Designing a Small Helical Binder for a Microvirga Response Regulator

Let us begin with the surface the binder covers: a patch of helices with hydrophobic side chains, bordered by loops and acidic residues. It belongs to a Microvirga response regulator with CheY-like receiver, AAA-type ATPase and DNA-binding domains, and our sequence may be just one domain of that protein.

The target sequence is MDSTSSDLAAPSILVVDDDAGVRTAIALALRQAGYEAVPASSGEDALDLIAAADFDGLYCTIELPGQVDGWEVGTTFSFIWPDKPAVYASAVQTILPGRLRHGIFLRKPFAMDRLVRVFEAGATAASAKRQLT

The starting binder, 74 residues long, is PSLEELLEKEKELIEENKQYIKEFRKLLREVKNASREDYEEAEKKFDEHFDEFAEFLAELREVKRQRREKERQQ

The predicted pose of the binder on its target:
């Protein structure tokens, strides 16, 4: 991992999905759009990364194997970084719980362009809100 | 503080962050699973940890900001 010494570093998105194909496709789409993508294949790995590094956004599938599901990943992420965009995905028609208020829900399967636009819109909206405040 | 001191402090705080996250998850689950009789105590424990964790995160963020600033100066 290279040390970053400037404000020009690409925004870093944590990509959490136990499906390797989905995880790889998302990471590729984000990197092509100018983001750094940091993959995690489980909720436990995602929490380790959240504890040790900084992120500018989260993609997380809600259904994760093991003891840490996407609910816990997302709640932890948003507590630590309440101003950063979070996107949650599920193959099952599941209503996004009200406790993930500032999250955005995508039903699987989704177009990668749609995912990228959510992060691009989140960065733009955050910038505009700070100017009005 | 020097870059070396900031890196060492950041490393210590990252290990503490892992413990705060572990406790945060545990207490959140206790609130979700509490009986009506236990709910008030579970929520009180969670609220106390929530406040302590928030103060800790402020310290971690400040150390990371100072470390990044020192790295930019090199």
């Amino acid at each position: 991992m290279d040390s970053t010494s400037s404000d020009l570093a690409a925004p870093s998105i944590l990509v959490v999905d136990d499906d390797a194909g989905v995880r790889t496709a998302i990471a590729l789409a984000l990197r092509q759009a100018g983001y750094e993508a940091v993959p995690a294949s489980s909720g436990e790995d995602a929490l380790d990364l959240i504890a040790a590094a900084d992120f500018d956004g989260l993609y997380c599938t809600i259904e994760l194997p093991g003891q840490v599901d996407g609910w816990e990943v997302g709640t932890t992420f948003s507590f630590i970084w309440p101003d950063k965009p979070a996107v949650y995905a599920s193959a099952v028609q599941t209503i996004l719980p009200g406790r993930l208020r500032h999250g955005i829900f995508l039903r699987k399967p989704f177009a990668m362009d749609r995912l990228v636009r959510v992060f691009e819109a989140g960065a733009t909206a955050a910038s505009a809100k700070r100017q009005l405040t | 503080p020097s870059l070396e001191e900031l890196l060492e402090k950041e490393k210590e705080l990252i290990e503490e962050n892992k413990q705060y996250i572990k406790e945060f998850r545990k207490l959140l689950r206790e609130v979700k699973n509490a009986s009506r009789e236990d709910y008030e105590e579970a929520e009180k424990k969670f609220d106390e940890h929530f406040d302590e964790f928030a103060e800790f995160l402020a310290e971690l963020r400040e150390v990371k900001r100072q470390r990044r600033e020192k790295e930019r100066q090199q």

Every structure and binding effect here is a computer prediction, with no laboratory measurement behind it.

The binder lays two helices across the patch. The first touches the target's Ala51, Ala52 and Thr76 and pairs with its Glu72. The second pairs with the target's Asp54, and both meet its Phe79 and Ile80. Each step is made from, and compared with, the best design so far.

1. We start with Leu57Phe, and predicted affinity is greatly diminished. The ring rests on the target's Phe79 and Ile80, as leucine did. But the binder's Ile14 leaves Ala52 and its Ile21 leaves Thr76, while its Leu28 and Lys32 reach the target's Trp71. The extra bulk may disturb how the first helix sits.

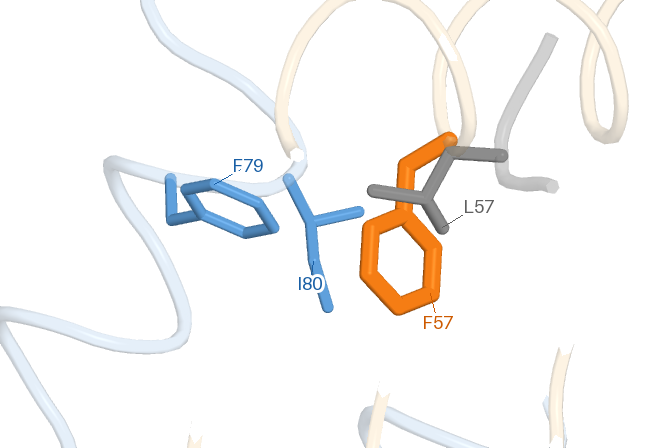
Leu57Phe beside the target's Phe79 and Ile80, with the old side chain gray, the new one orange and target residues blue. In every panel, a dashed line is a polar contact in that particular model; only those that persist from model to model count as bonds in the text.

2. The variant with Phe24Leu, Leu57Phe and Arg68Glu shows a predicted loss in affinity. The binder shifts: position 24 trades the target's Thr75 for Thr76, and position 57 keeps Ile80 but loses Phe79. Both salt bridges to the target's Asp54 disappear, as does Arg61's hydrogen bond to it at Ile80. Charge repulsion from Glu68 is plausible, though the three replacements cannot be separated.

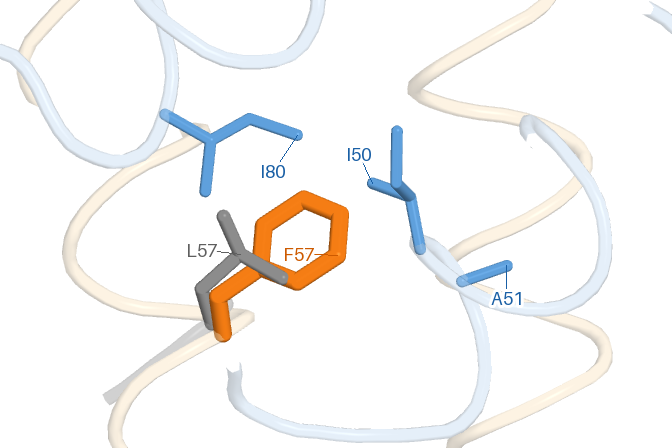
Leu57Phe near the target's Ile50, Ala51 and Ile80, with the old binder laid onto the new pose.

3. The binder is changed by Arg72Ser, and what follows for predicted binding is essentially no net effect. This arginine only grazes the target's Ser5, and serine makes no lasting contact, so there seems little to lose. We keep the starting design.

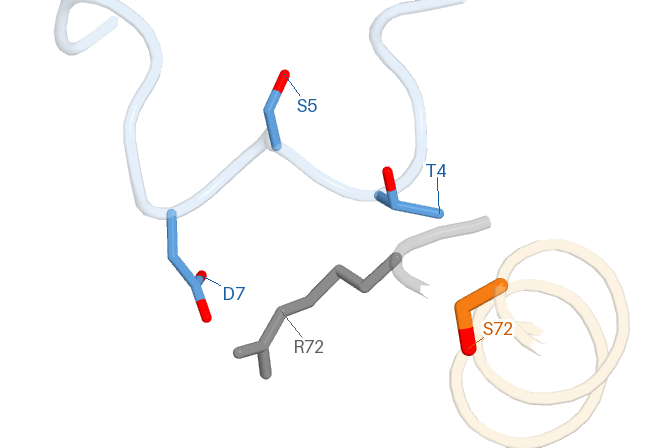
Arg72Ser near the target's Thr4, Ser5 and Asp7.

4. With Phe53Gln, the binder is expected to bind far less avidly. Phenylalanine lies against the target's Phe79 and Ile80, whereas the variant cannot be placed with confidence. A polar amide is probably a poor cover for those hydrophobic side chains.

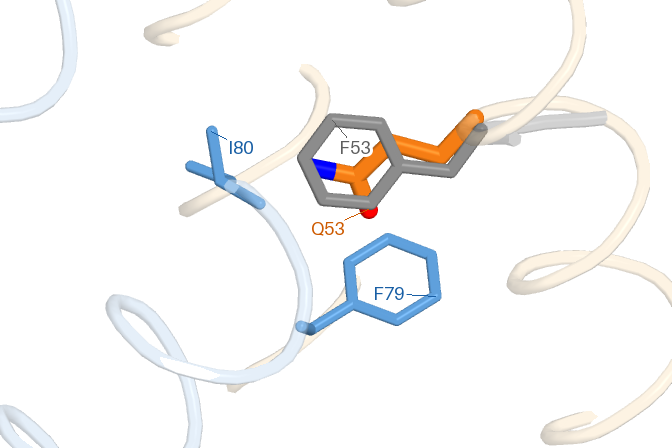
Phe53Gln beside the target's Phe79 and Ile80, with the variant laid onto the earlier pose.

5. Next come Lys18Ile, Phe53Met and Arg72Lys, and computed affinity falls sharply. No reliable binding position emerges. Since positions 18 and 72 only brush the target, we might suspect the lost ring at 53, but nothing here isolates it.

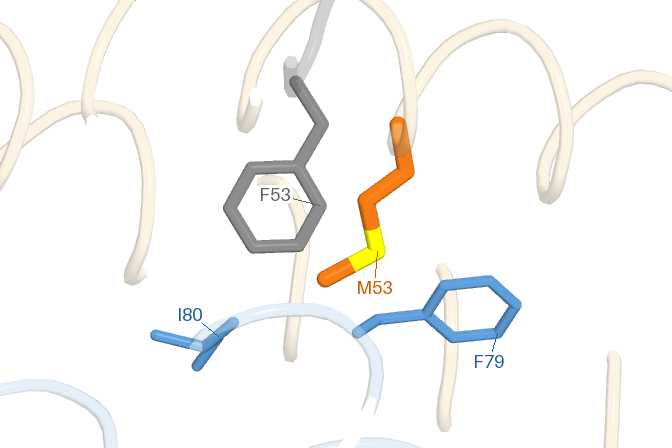
Phe53Met beside the target's Phe79 and Ile80.

6. For the variant Arg29Leu, the prediction is a loss in affinity. Arginine makes a salt bridge with the target's Glu72 and a hydrogen bond to the backbone of its Gln67. Leucine can do neither and merely skims Glu72, which likely explains the loss.

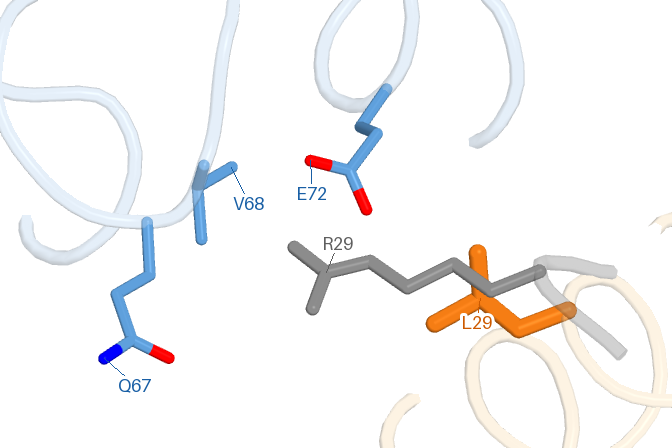
Arg29Leu near the target's Gln67, Val68 and Glu72.

7. We change the binder by Lys18Glu, and severe impairment of binding is predicted. The complex becomes uncertain, although lysine hardly touches the target's Ala51. The contacts do not explain this; perhaps added negative charge sits badly near an acidic surface.

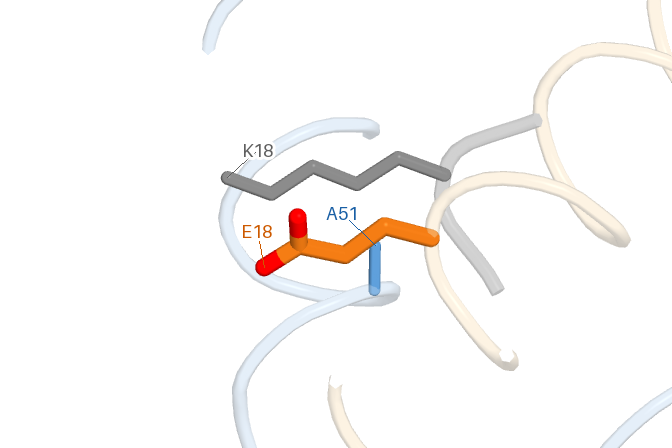
Lys18Glu near the target's Ala51.

8. With Leu28Gln, the modelled binder may well bind more avidly. Leucine only brushes the target's Thr75, while glutamine forms a hydrogen bond with it. An amide suits a threonine hydroxyl, and that pairing probably supplies the gain. This becomes the best design so far.

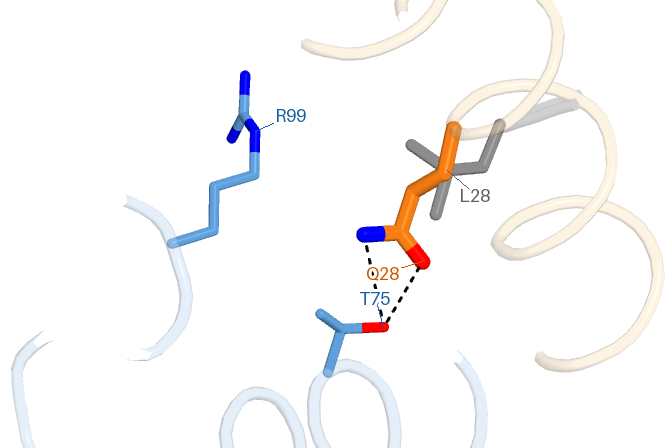
Leu28Gln near the target's Thr75 and Arg99.

9. For Arg25Lys, Arg29Glu and Phe46Asn together, predicted affinity is greatly diminished. Beforehand, both arginines pair with the target's Glu72, Arg25 also lies against its Leu47, and Phe46 rests on its Arg99. Afterwards, there is no dependable arrangement. Setting one glutamate opposite another is a likely problem, though any of the three could contribute.

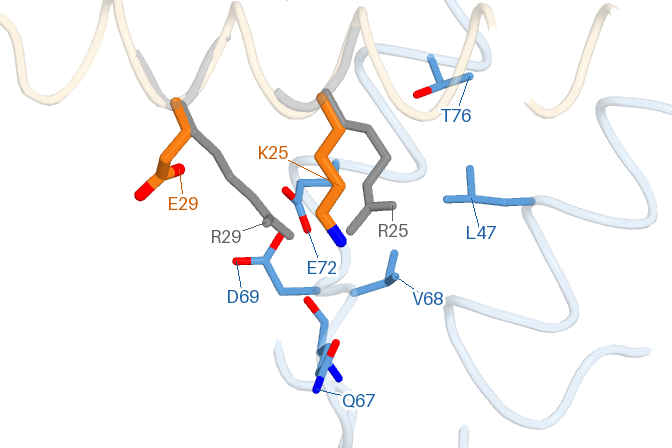
Arg25Lys and Arg29Glu near the target's Leu47, Gln67 and Glu72, with the variant laid onto the earlier pose.

10. The variant Leu57Ala gives a large computed loss in affinity. Leucine covers the target's Phe79 and Ile80; with alanine, the binder finds no convincing position. Recalling step 1, we can infer a size preference, with phenylalanine too bulky and alanine too small.

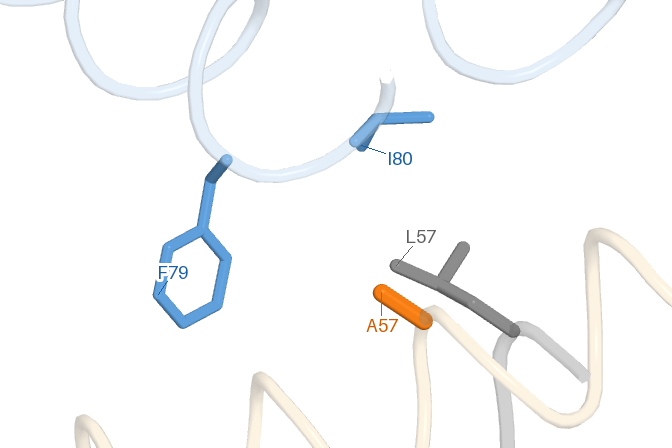
Leu57Ala beside the target's Phe79 and Ile80.

11. The replacement is Phe53Trp, and what follows for modelled binding is severe impairment. Phenylalanine's fit against the target's Phe79 and Ile80 gives way to an uncertain complex. Aromatic character alone seems insufficient, and the larger ring may crowd the interface.

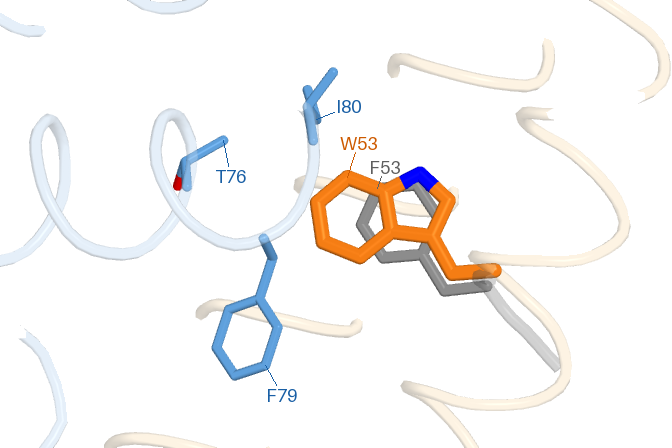
Phe53Trp beside the target's Thr76, Phe79 and Ile80.

12. With Phe46Leu, the binder is predicted to bind more avidly. Phenylalanine leans on the target's Arg99, yet leucine scarcely reaches it, so the contacts do not account for the gain. Leucine joins Gln28 in the best design so far.

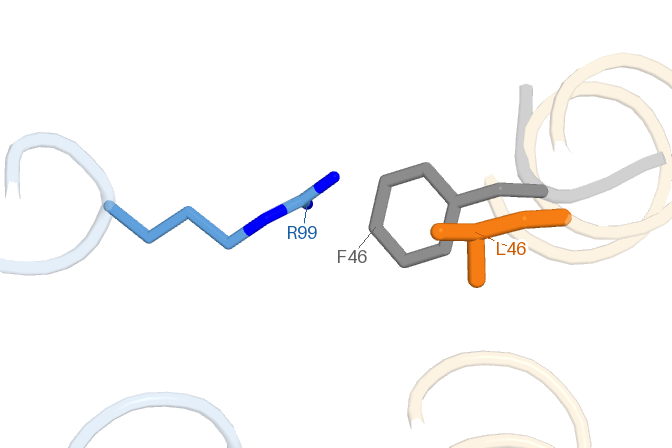
Phe46Leu near the target's Arg99.

13. Taking Gln19Leu, Gln28Leu and Arg61Trp together, predicted affinity is diminished. Position 19 stays clear of the target. Leu28 lies against the target's Trp71 and Thr75, Trp61 against its Ile80, and the binder's Phe24 picks up Thr75. But the hydrogen bonds to Thr75 and the Ile80 backbone are gone, and the new packing apparently fails to repay them.

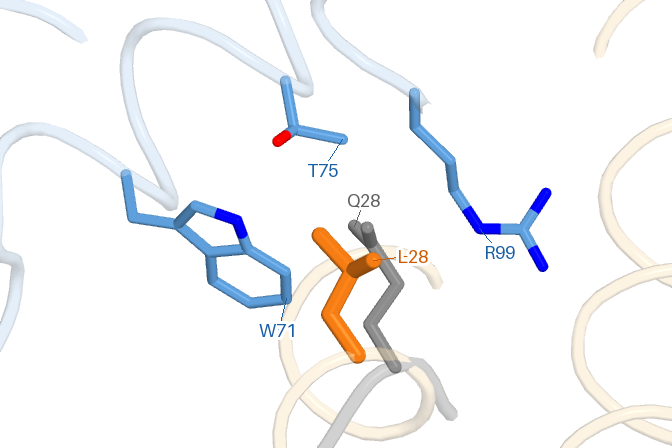
Gln28Leu near the target's Trp71, Thr75 and Arg99.

14. The variant with Ile14Val, Gln28Tyr and Arg29Leu shows a large predicted loss in affinity. The shorter valine only grazes the target's Ala51 and Ala52. Tyr28 rests on the target's Glu72 instead of bonding to Thr75, Leu29 loses arginine's polar contacts, and the binder's Phe24 gives up Phe79 while gaining Thr75. Arg29Leu hurts alone, and the others may compound it.

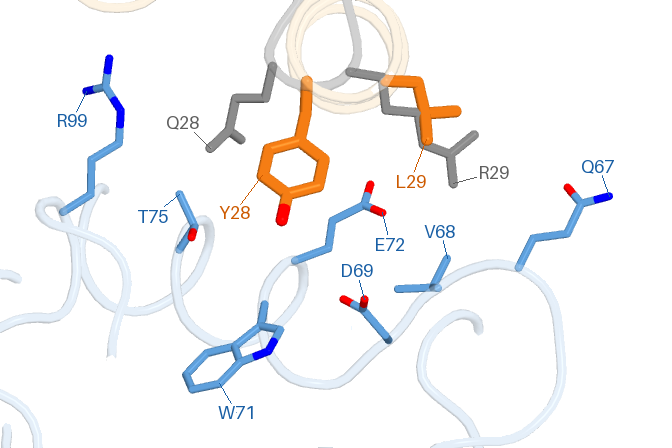
Gln28Tyr and Arg29Leu near the target's Gln67, Glu72 and Thr75.

15. The binder is changed by Phe24Tyr, Phe50Lys and Leu57Ile, and the prediction for binding is enhancement. Each position keeps its target partners: Thr76 and Phe79 for Tyr24, Phe79 for Lys50, and Phe79 and Ile80 for Ile57. Isoleucine preserves leucine's size, and lysine can lay its carbon chain on a ring while adding positive charge. The contacts do not reveal which replacement helps, and all three enter the best design so far.

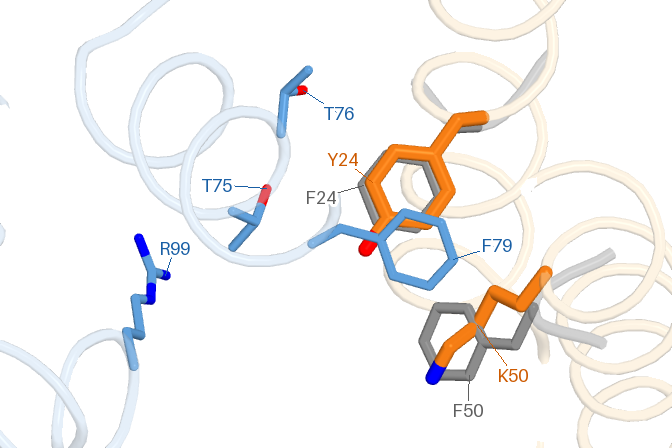
Phe24Tyr and Phe50Lys near the target's Thr75, Thr76 and Phe79.

16. With Asn17Ser, Phe53Trp and Ala54Leu, we expect far less avid binding. Serine loses asparagine's hydrogen bond to the backbone of the target's Ala51. Trp53 still meets the target's Phe79 and Ile80, and Leu54 now presses on Phe79, but the binder shifts and its Tyr24 loses that ring. Crowding is plausible, given step 11, though the lost bond may also matter.

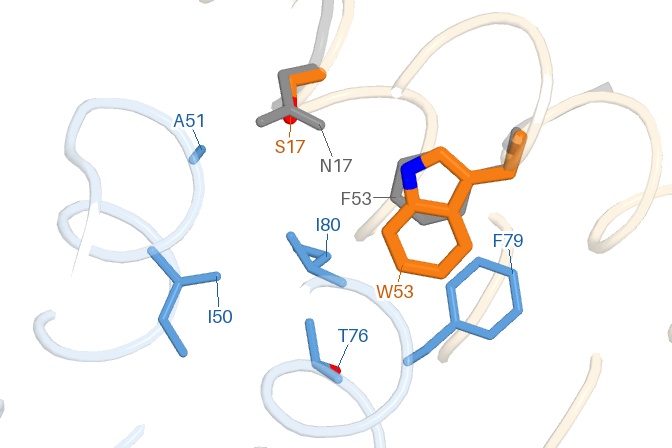
Phe53Trp and Asn17Ser near the target's Ala51, Phe79 and Ile80.

17. For Lys64Glu, computed affinity is greatly diminished. Lysine lies against the target's Asp54 and forms a salt bridge with it, while the variant has no trustworthy placement. Attraction has probably turned into repulsion.

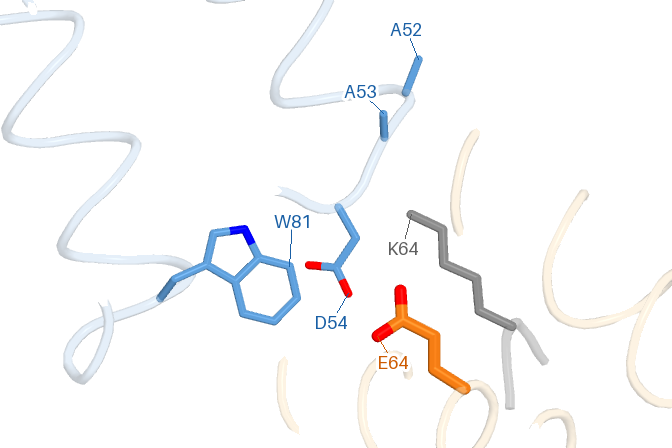
Lys64Glu near the target's Ala52, Ala53, Asp54 and Trp81.

The best design overall is therefore the one from step 15, carrying Phe24Tyr, Leu28Gln, Phe46Leu, Phe50Lys and Leu57Ile. Its interface is confidently modelled, and it is predicted to bind far better than the start.

Its sequence is PSLEELLEKEKELIEENKQYIKEYRKLQREVKNASREDYEEAEKKLDEHKDEFAEFIAELREVKRQRREKERQQ

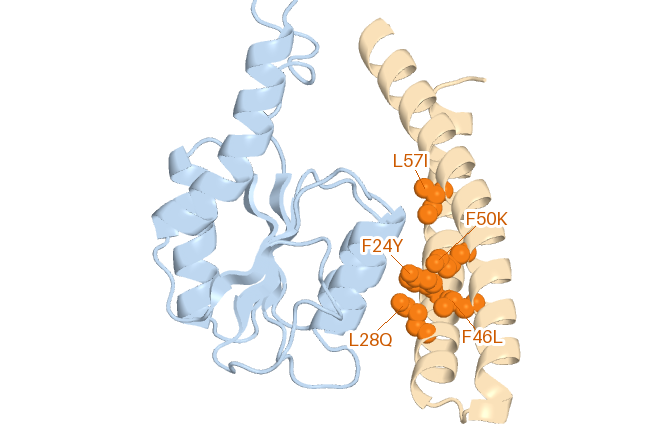
The final complex, with the target pale blue, the binder pale orange and side chains that differ from the start as orange spheres.

So what does this target want? At its Phe79 and Ile80, the predictions favor carefully sized hydrophobic side chains: phenylalanine at binder position 53 and leucine or isoleucine at 57. Tyr24 and Lys50 also rest on Phe79, though they and Ile57 are supported only as a group. Ile14 and Ile21 extend the packing toward the target's Ala52 and Leu47, and leucine is preferred to phenylalanine at 46.

Around that center, the predictions favor polar partners. The binder's Gln28 bonds to Thr75, while its Asn17, Arg25 and Arg61 bond to the target's backbone at Ala51, Gln67 and Ile80. Positive charge suits the acidic edges, with Arg25 and Arg29 facing the target's Glu72, and Lys64 and Arg68 facing its Asp54. The predictions argue against glutamate opposite those acids or at binder position 18, against much larger or smaller side chains at 53 and 57, and against trading hydrogen bonds for hydrophobic bulk.